Engineer: The surface this minibinder covers on bacterial shikimate kinase includes a helical patch with histidine and phenylalanine side chains, and a region rich in arginine.

The target is: MGPDANIVLAGFMGSGKSAVGRALARRLARPFVDMDASIEREAGKPVHRIFAEDGEPRFRALERALVESLCRERGLVVAAGGGAVLDGRNVADFNASARLICLQAAEDEIVRRVIRGRRRPLLEGGGDKAERVRRLLRERKPIYDRIPFQVDTSGLSPEQVAGRIIRLLDDEAAGASPSPG

The 73-residue starting binder is: MSDAEEFIDAVGFLKNFPKEYREEIADEILEKYGDDAVEKGEEFHEKYGHLSKAEQEDAFEKEFGIDFKEIMS

Structure prediction before any mutation:
Amino acid sequence: MGPDANIVLAGFMGSGKSAVGRALARRLARPFVDMDASIEREAGKPVHRIFAEDGEPRFRALERALVESLCRERGLVVAAGGGAVLDGRNVADFNASARLICLQAAEDEIVRRVIRGRRRPLLEGGGDKAERVRRLLRERKPIYDRIPFQVDTSGLSPEQVAGRIIRLLDDEAAGASPSPG
Amino acid sequence: MSDAEEFIDAVGFLKNFPKEYREEIADEILEKYGDDAVEKGEEFHEKYGHLSKAEQEDAFEKEFGIDFKEIMS
Repeated sequence: MGPDANIVLAGFMGSGKSAVGRALARRLARPFVDMDASIEREAGKPVHRIFAEDGEPRFRALERALVESLCRERGLVVAAGGGAVLDGRNVADFNASARLICLQAAEDEIVRRVIRGRRRPLLEGGGDKAERVRRLLRERKPIYDRIPFQVDTSGLSPEQVAGRIIRLLDDEAAGASPSPG
Repeated sequence: MSDAEEFIDAVGFLKNFPKEYREEIADEILEKYGDDAVEKGEEFHEKYGHLSKAEQEDAFEKEFGIDFKEIMS
């Protein structure tokens, strides 16, 4: 993998992919690409309107085409949409051409971020909504766990996470093929 | 069939959304309207179901106080 291979951030909703991606791109002096924003530009309408009018399969087709296009480029930091890694073809292409990194956070922190990012504080307990988020996290965990590079974001700022990613990549480059001699 | 599934079936266009988003939307409605949620979904369909999906989405935001862009961000 070349030193200017794309860096692709994956992770569940609330994992901070865009904020971390922007911080990382700034530190590395690389362009930043938000995949959902790119899909909106290609479609000429926001993601929720793509879903409402055209359906999820159309969104996934646009997403797949974008992955193919990005994998032909170099030097980017990419925030992948939350569902992008559900398609094994996307994961295979990212692994072959980029540094694919999964951003993790503690289950409770993801739930807090998802619920608080709306209009309700977590102090209400969350009820069925919190449990649905936890169930979805657990259903998707096997897919995320297969991503070779994992970074825990719990309790860290986006800048701190970007620093950890840089150290991870530096360590991988130094010891990617550790050789006794 | 759960009340969330009945609400989604009643409104219809929500089925175009990925499962996690349509379930989150249904949870918001169930939390707000409780036992009345399914009836509210049926009333919505009767009133707006003949409109384009873009118009239904706009009406849904107004009727239920949902912000689709916020939910998906």

How is each trial judged?

Analyst: Against the incumbent, the best design so far. All structures and outcomes here are computed predictions, not measurements.

Engineer: Then sort N16T/E24N into one of three bins: stronger binder, weaker binder or no change.

Analyst: Predicted much weaker. Binder N16 hydrogen-bonds to the backbone of target A52 and E56, and binder E24 forms a salt bridge with target R118. The variant cannot be placed reliably, so either mutation could be responsible.

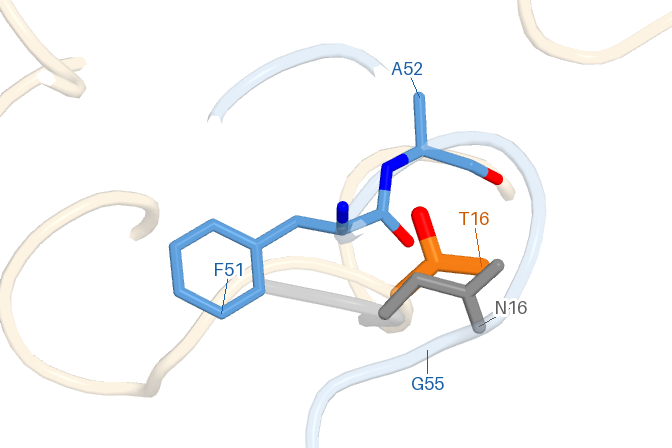
N16T, overlaid on the earlier pose near target F51, A52 and G55, with the old side chain gray, the new orange and target residues blue. The close-ups each come from a single predicted structure, whose polar contacts are dashed; a bond that most other predictions lack is treated as absent in the text.

Engineer: Suppose E57V/K69E were present. Would this be a poorer binder?

Analyst: No, a far better one in prediction, and it becomes the incumbent. Binder E57 hydrogen-bonds to target H48 and pairs with R49, whereas valine only grazes them. Binder E69 rests against H48 more closely than lysine does. These contacts don't readily explain so large a gain.

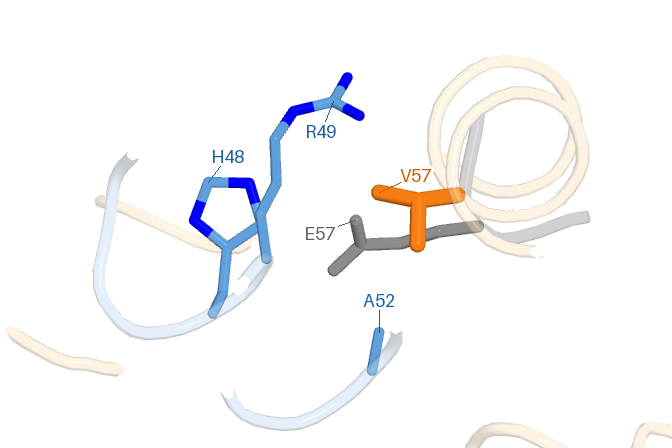
E57V beside target H48, R49 and A52.

Engineer: I'm worried D58W/E69M might wreck binding. Should I be?

Analyst: Yes, binding is predicted to worsen sharply, with no trustworthy placement. Binder D58 forms a salt bridge with target R49, and binder E69 contacts target H48. Removing both negative charges near an arginine may be the cost.

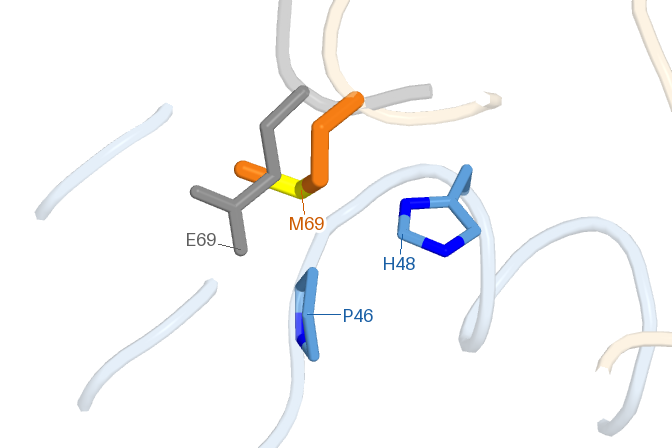
E69M beside target P46 and H48.

Engineer: In the model, does P18Y/A54Q tighten or loosen the complex?

Analyst: It loosens it greatly, leaving the binder's position uncertain. Binder P18, in a loop, lies against target F51 and E56, while binder A54 touches target E53 and hydrogen-bonds through its backbone to R49. Either site may lack room for a larger residue.

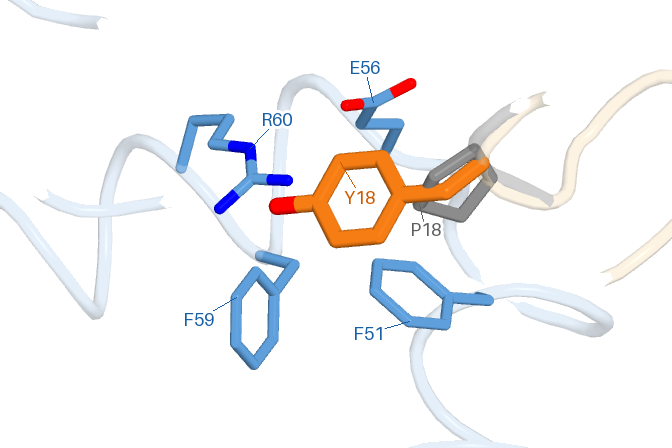
P18Y, overlaid on the earlier pose near target F51, E56, F59 and R60.

Engineer: Which bin for P18H/D27W: stronger, weaker or unchanged?

Analyst: Much weaker, by prediction. Binder H18 keeps proline's contacts and adds hydrogen bonds to target E56 and R140. In binder helix 3, W27 touches target G126 and R132 but loses aspartate's salt bridge to R132. The new bonds may not repay the loss of that charge or of proline's rigidity.

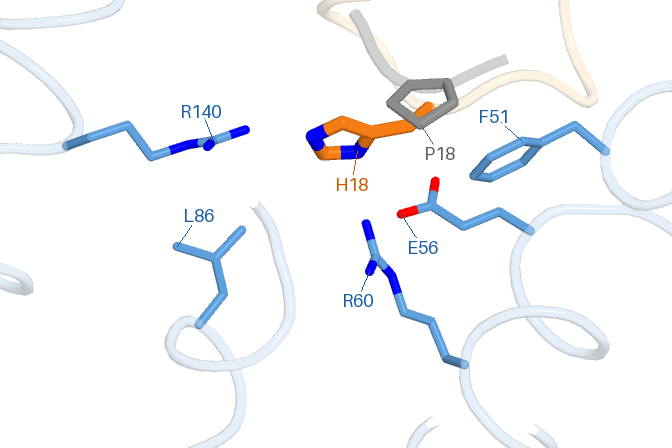
P18H among target F51, E56, R60, L86 and R140.

Engineer: With V57M/E70D, would the binder be poorer?

Analyst: Yes, it is expected to be. Binder M57 presses against target H48, R49 and A52, which valine only skims, while the shorter binder D70 loses glutamate's salt bridge to target R119. More contact is not automatically better.

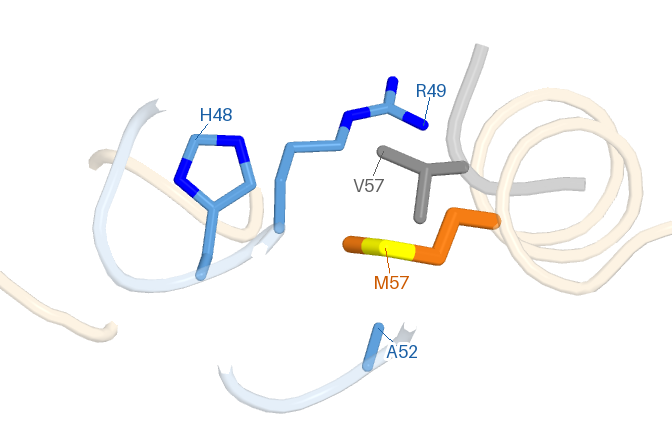
V57M beside target H48, R49 and A52.

Engineer: Should I worry about E23Q/D27G?

Analyst: No, it seems to leave predicted binding alone, and the incumbent stays. Binder position 23 grazes target R132 either way. Glycine at 27 gives up the salt bridge to R132, but binder E24 picks one up, which may compensate.

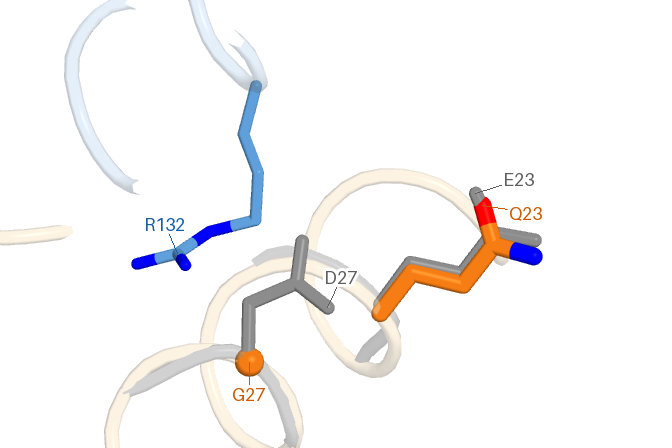
D27G and E23Q near target R132, with the old binder overlaid on the new pose.

Engineer: Does F68L/E69K tighten or loosen the modelled complex?

Analyst: Neither, so it is not kept. Both positions, in binder helix 6, contact target H48 before and after. Tolerating lysine again at 69 hints that E57V matters more in the earlier gain, though nothing isolates it.

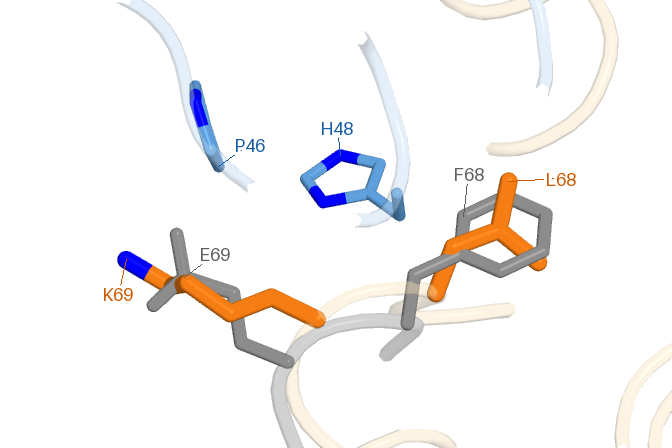
E69K and F68L beside target P46 and H48.

Engineer: How would you sort S2D/E70D: stronger, weaker or no change?

Analyst: No real change is predicted, and the incumbent stands. Binder position 2 has no lasting target contact in either form. Binder D70 again loses the bridge to target R119, suggesting that this bridge is dispensable and that methionine is the likelier problem in V57M/E70D.

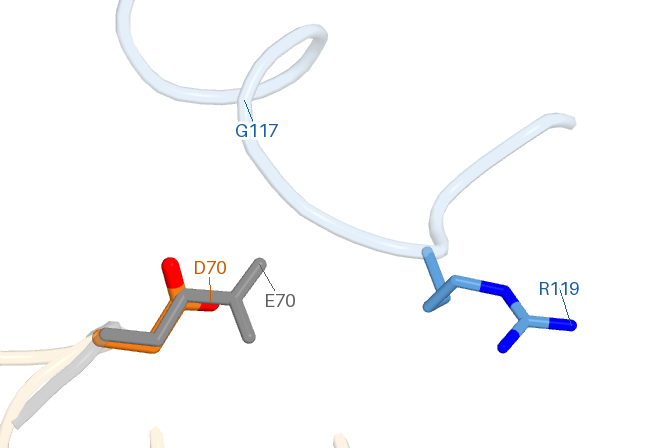
E70D near target G117 and R119.

Engineer: Suppose the binder carries D27Q/F68I. Is it poorer?

Analyst: No, it is predicted to be better and becomes the incumbent. Binder Q27 stays against target R132 while binder E24 takes over the salt bridge. Binder I68 keeps contact with target H48, and binder V57 settles against target R49. Neither mutation can be credited alone.

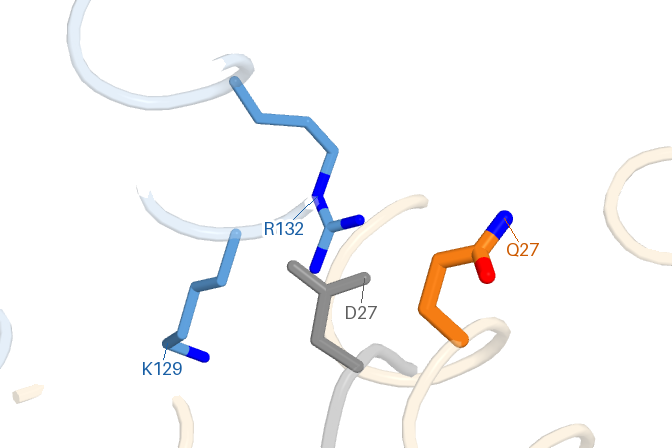
D27Q beside target K129 and R132.

Engineer: I fear K53M/I68L could damage binding. Could it?

Analyst: Yes, binding is predicted to worsen. Binder position 53 still touches target E53, and 68 still touches target H48, so the contacts don't explain it. Losing a positive charge near glutamate is one possibility.

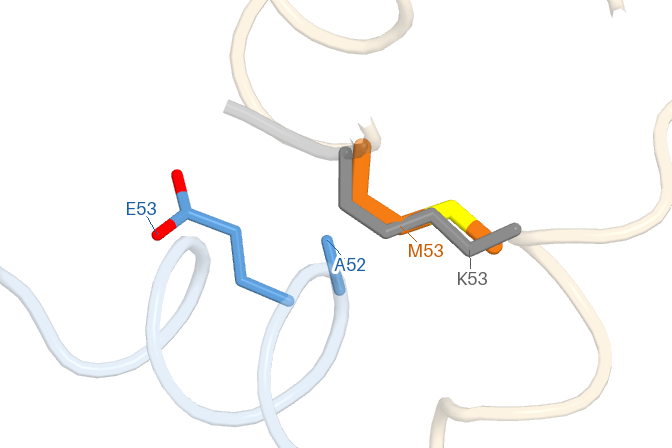
K53M beside target A52 and E53.

Engineer: Is the computed complex tighter or looser with F17N/E69K?

Analyst: Far looser, with no dependable arrangement. Binder F17 nestles against target H48, F51 and A52, while binder E69 touches H48 near target E40. Since E69K is tolerated alongside F68L, replacing the aromatic ring with a small polar group is the likelier cause.

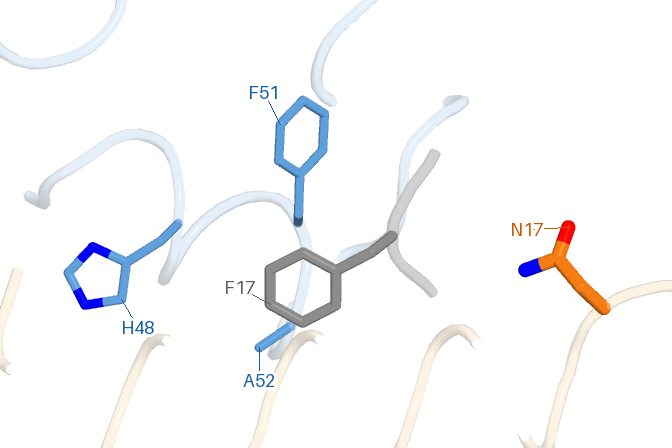
F17N, overlaid on the earlier pose near target H48, F51 and A52.

Engineer: Stronger, weaker or unchanged for K19R/E70D?

Analyst: Predicted stronger, making it the incumbent. Binder K19 has no persistent partner, but R19 forms a salt bridge with target E139, despite the positive R140 nearby. Binder D70 keeps contact with target R119, now hydrogen-bonding to its backbone and pairing with R118. E70D brings no gain in its earlier pairings, so arginine or the combination may be responsible.

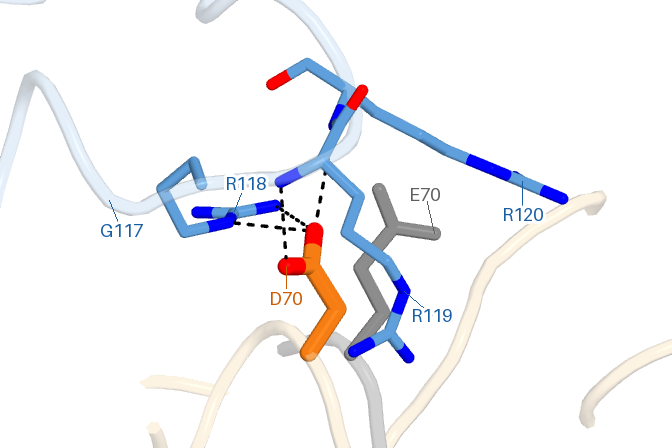
E70D beside target G117, R118, R119 and R120.

Engineer: Would P18Y/I66Y make it a poorer binder?

Analyst: Yes, far poorer in the model, and it cannot be positioned with confidence. Binder P18 sits against target F51 and E56, whereas binder I66 only brushes target R120. Every pair replacing P18 fares very badly, which points toward the proline.

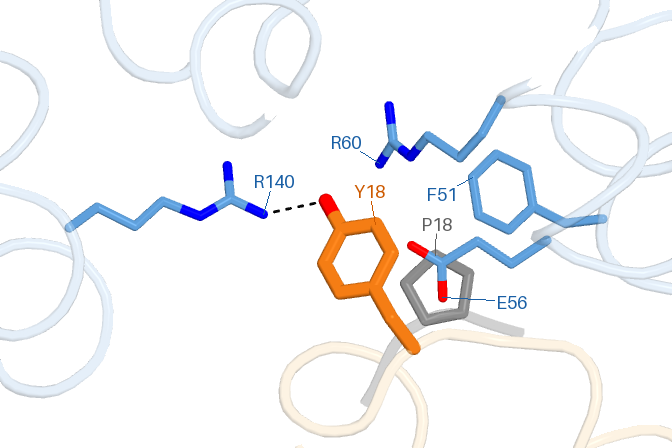
P18Y near target F51, E56, R60 and R140.

Engineer: Is F17Y/E24N cause for worry?

Analyst: Yes, predicted binding worsens. Binder Y17 retains the ring contacts and adds a hydrogen bond to the backbone of target H48. Binder N24 loses glutamate's salt bridges to target K129 and R132, a plausible cost even though binder E28 picks up K129.

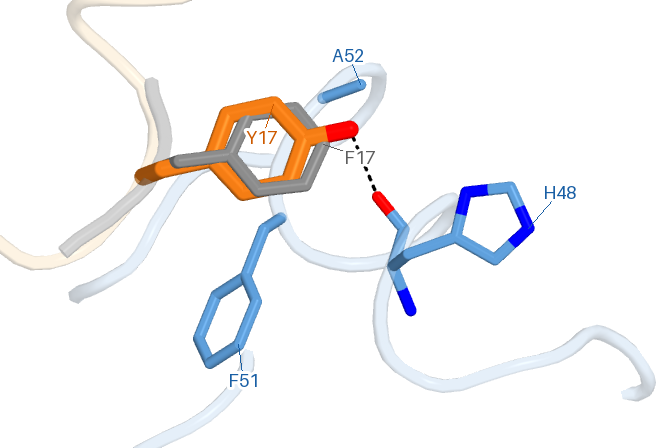
F17Y beside target H48, F51 and A52.

Engineer: In the model, does E28I/I71L tighten or loosen things?

Analyst: It loosens the complex. Binder I28 cannot keep glutamate's salt bridge to target R118, and binder Y21 loses contact with target F51. Binder position 71 remains marginal, so the lost acid seems the likelier cause.

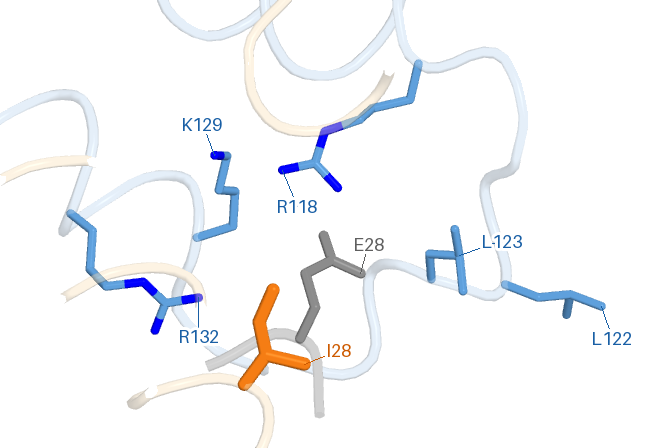
E28I among target R118, L122, L123, K129 and R132.

Engineer: Which bin does V57S/D70S belong in?

Analyst: Predicted weaker. Binder S57 only skims target R49, where valine makes firm contact. Binder S70 loses the salt bridge to target R118 and the hydrogen bond to the backbone of R119. Either loss could matter.

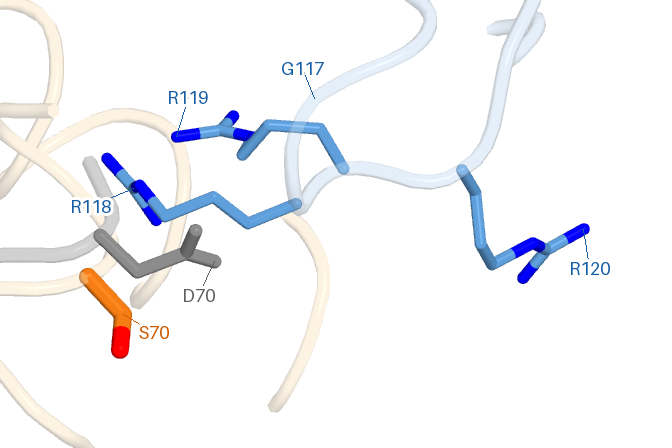
D70S beside target G117, R118, R119 and R120.

Engineer: Which design comes out best?

Analyst: The one carrying K19R/D27Q/E57V/F68I/K69E/E70D. Its interface is confidently modelled, and it is predicted to bind far better than the start.

Its sequence is: MSDAEEFIDAVGFLKNFPREYREEIAQEILEKYGDDAVEKGEEFHEKYGHLSKAEQVDAFEKEFGIDIEDIMS

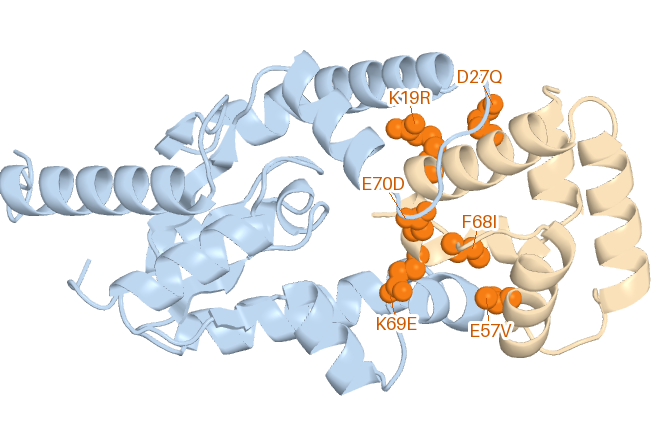
The final complex, with the target pale blue, the binder pale orange and side chains that differ from the start as orange spheres.

Engineer: So what does this target want from a binder?

Analyst: Mutations come in pairs, so individual preferences are inferred. Over target H48, F51 and A52, the predictions favor a close, largely nonpolar fit: an aromatic ring at binder 17 and proline at 18, beside N16 and its hydrogen bonds to the target backbone. Binder Y21 and M72 also cover this patch, though neither is varied. Compact, branched V57 and I68 feature in the winning pairs.

Around that patch, they favor acids facing the target's positive charges: binder E24 with K129 and R132, E28 and D70 with R118, and D58 with R49. Binder R19 offers the reverse pairing with target E139, while binder positions 23 and 27 need no charge.

They disfavor pairs that put bulky residues at binder 18, remove the ring at 17, swap V57 for methionine or serine, or strip the acid from 24, 28, 58 or 70. An extra hydrogen bond or contact is no assurance of better predicted binding.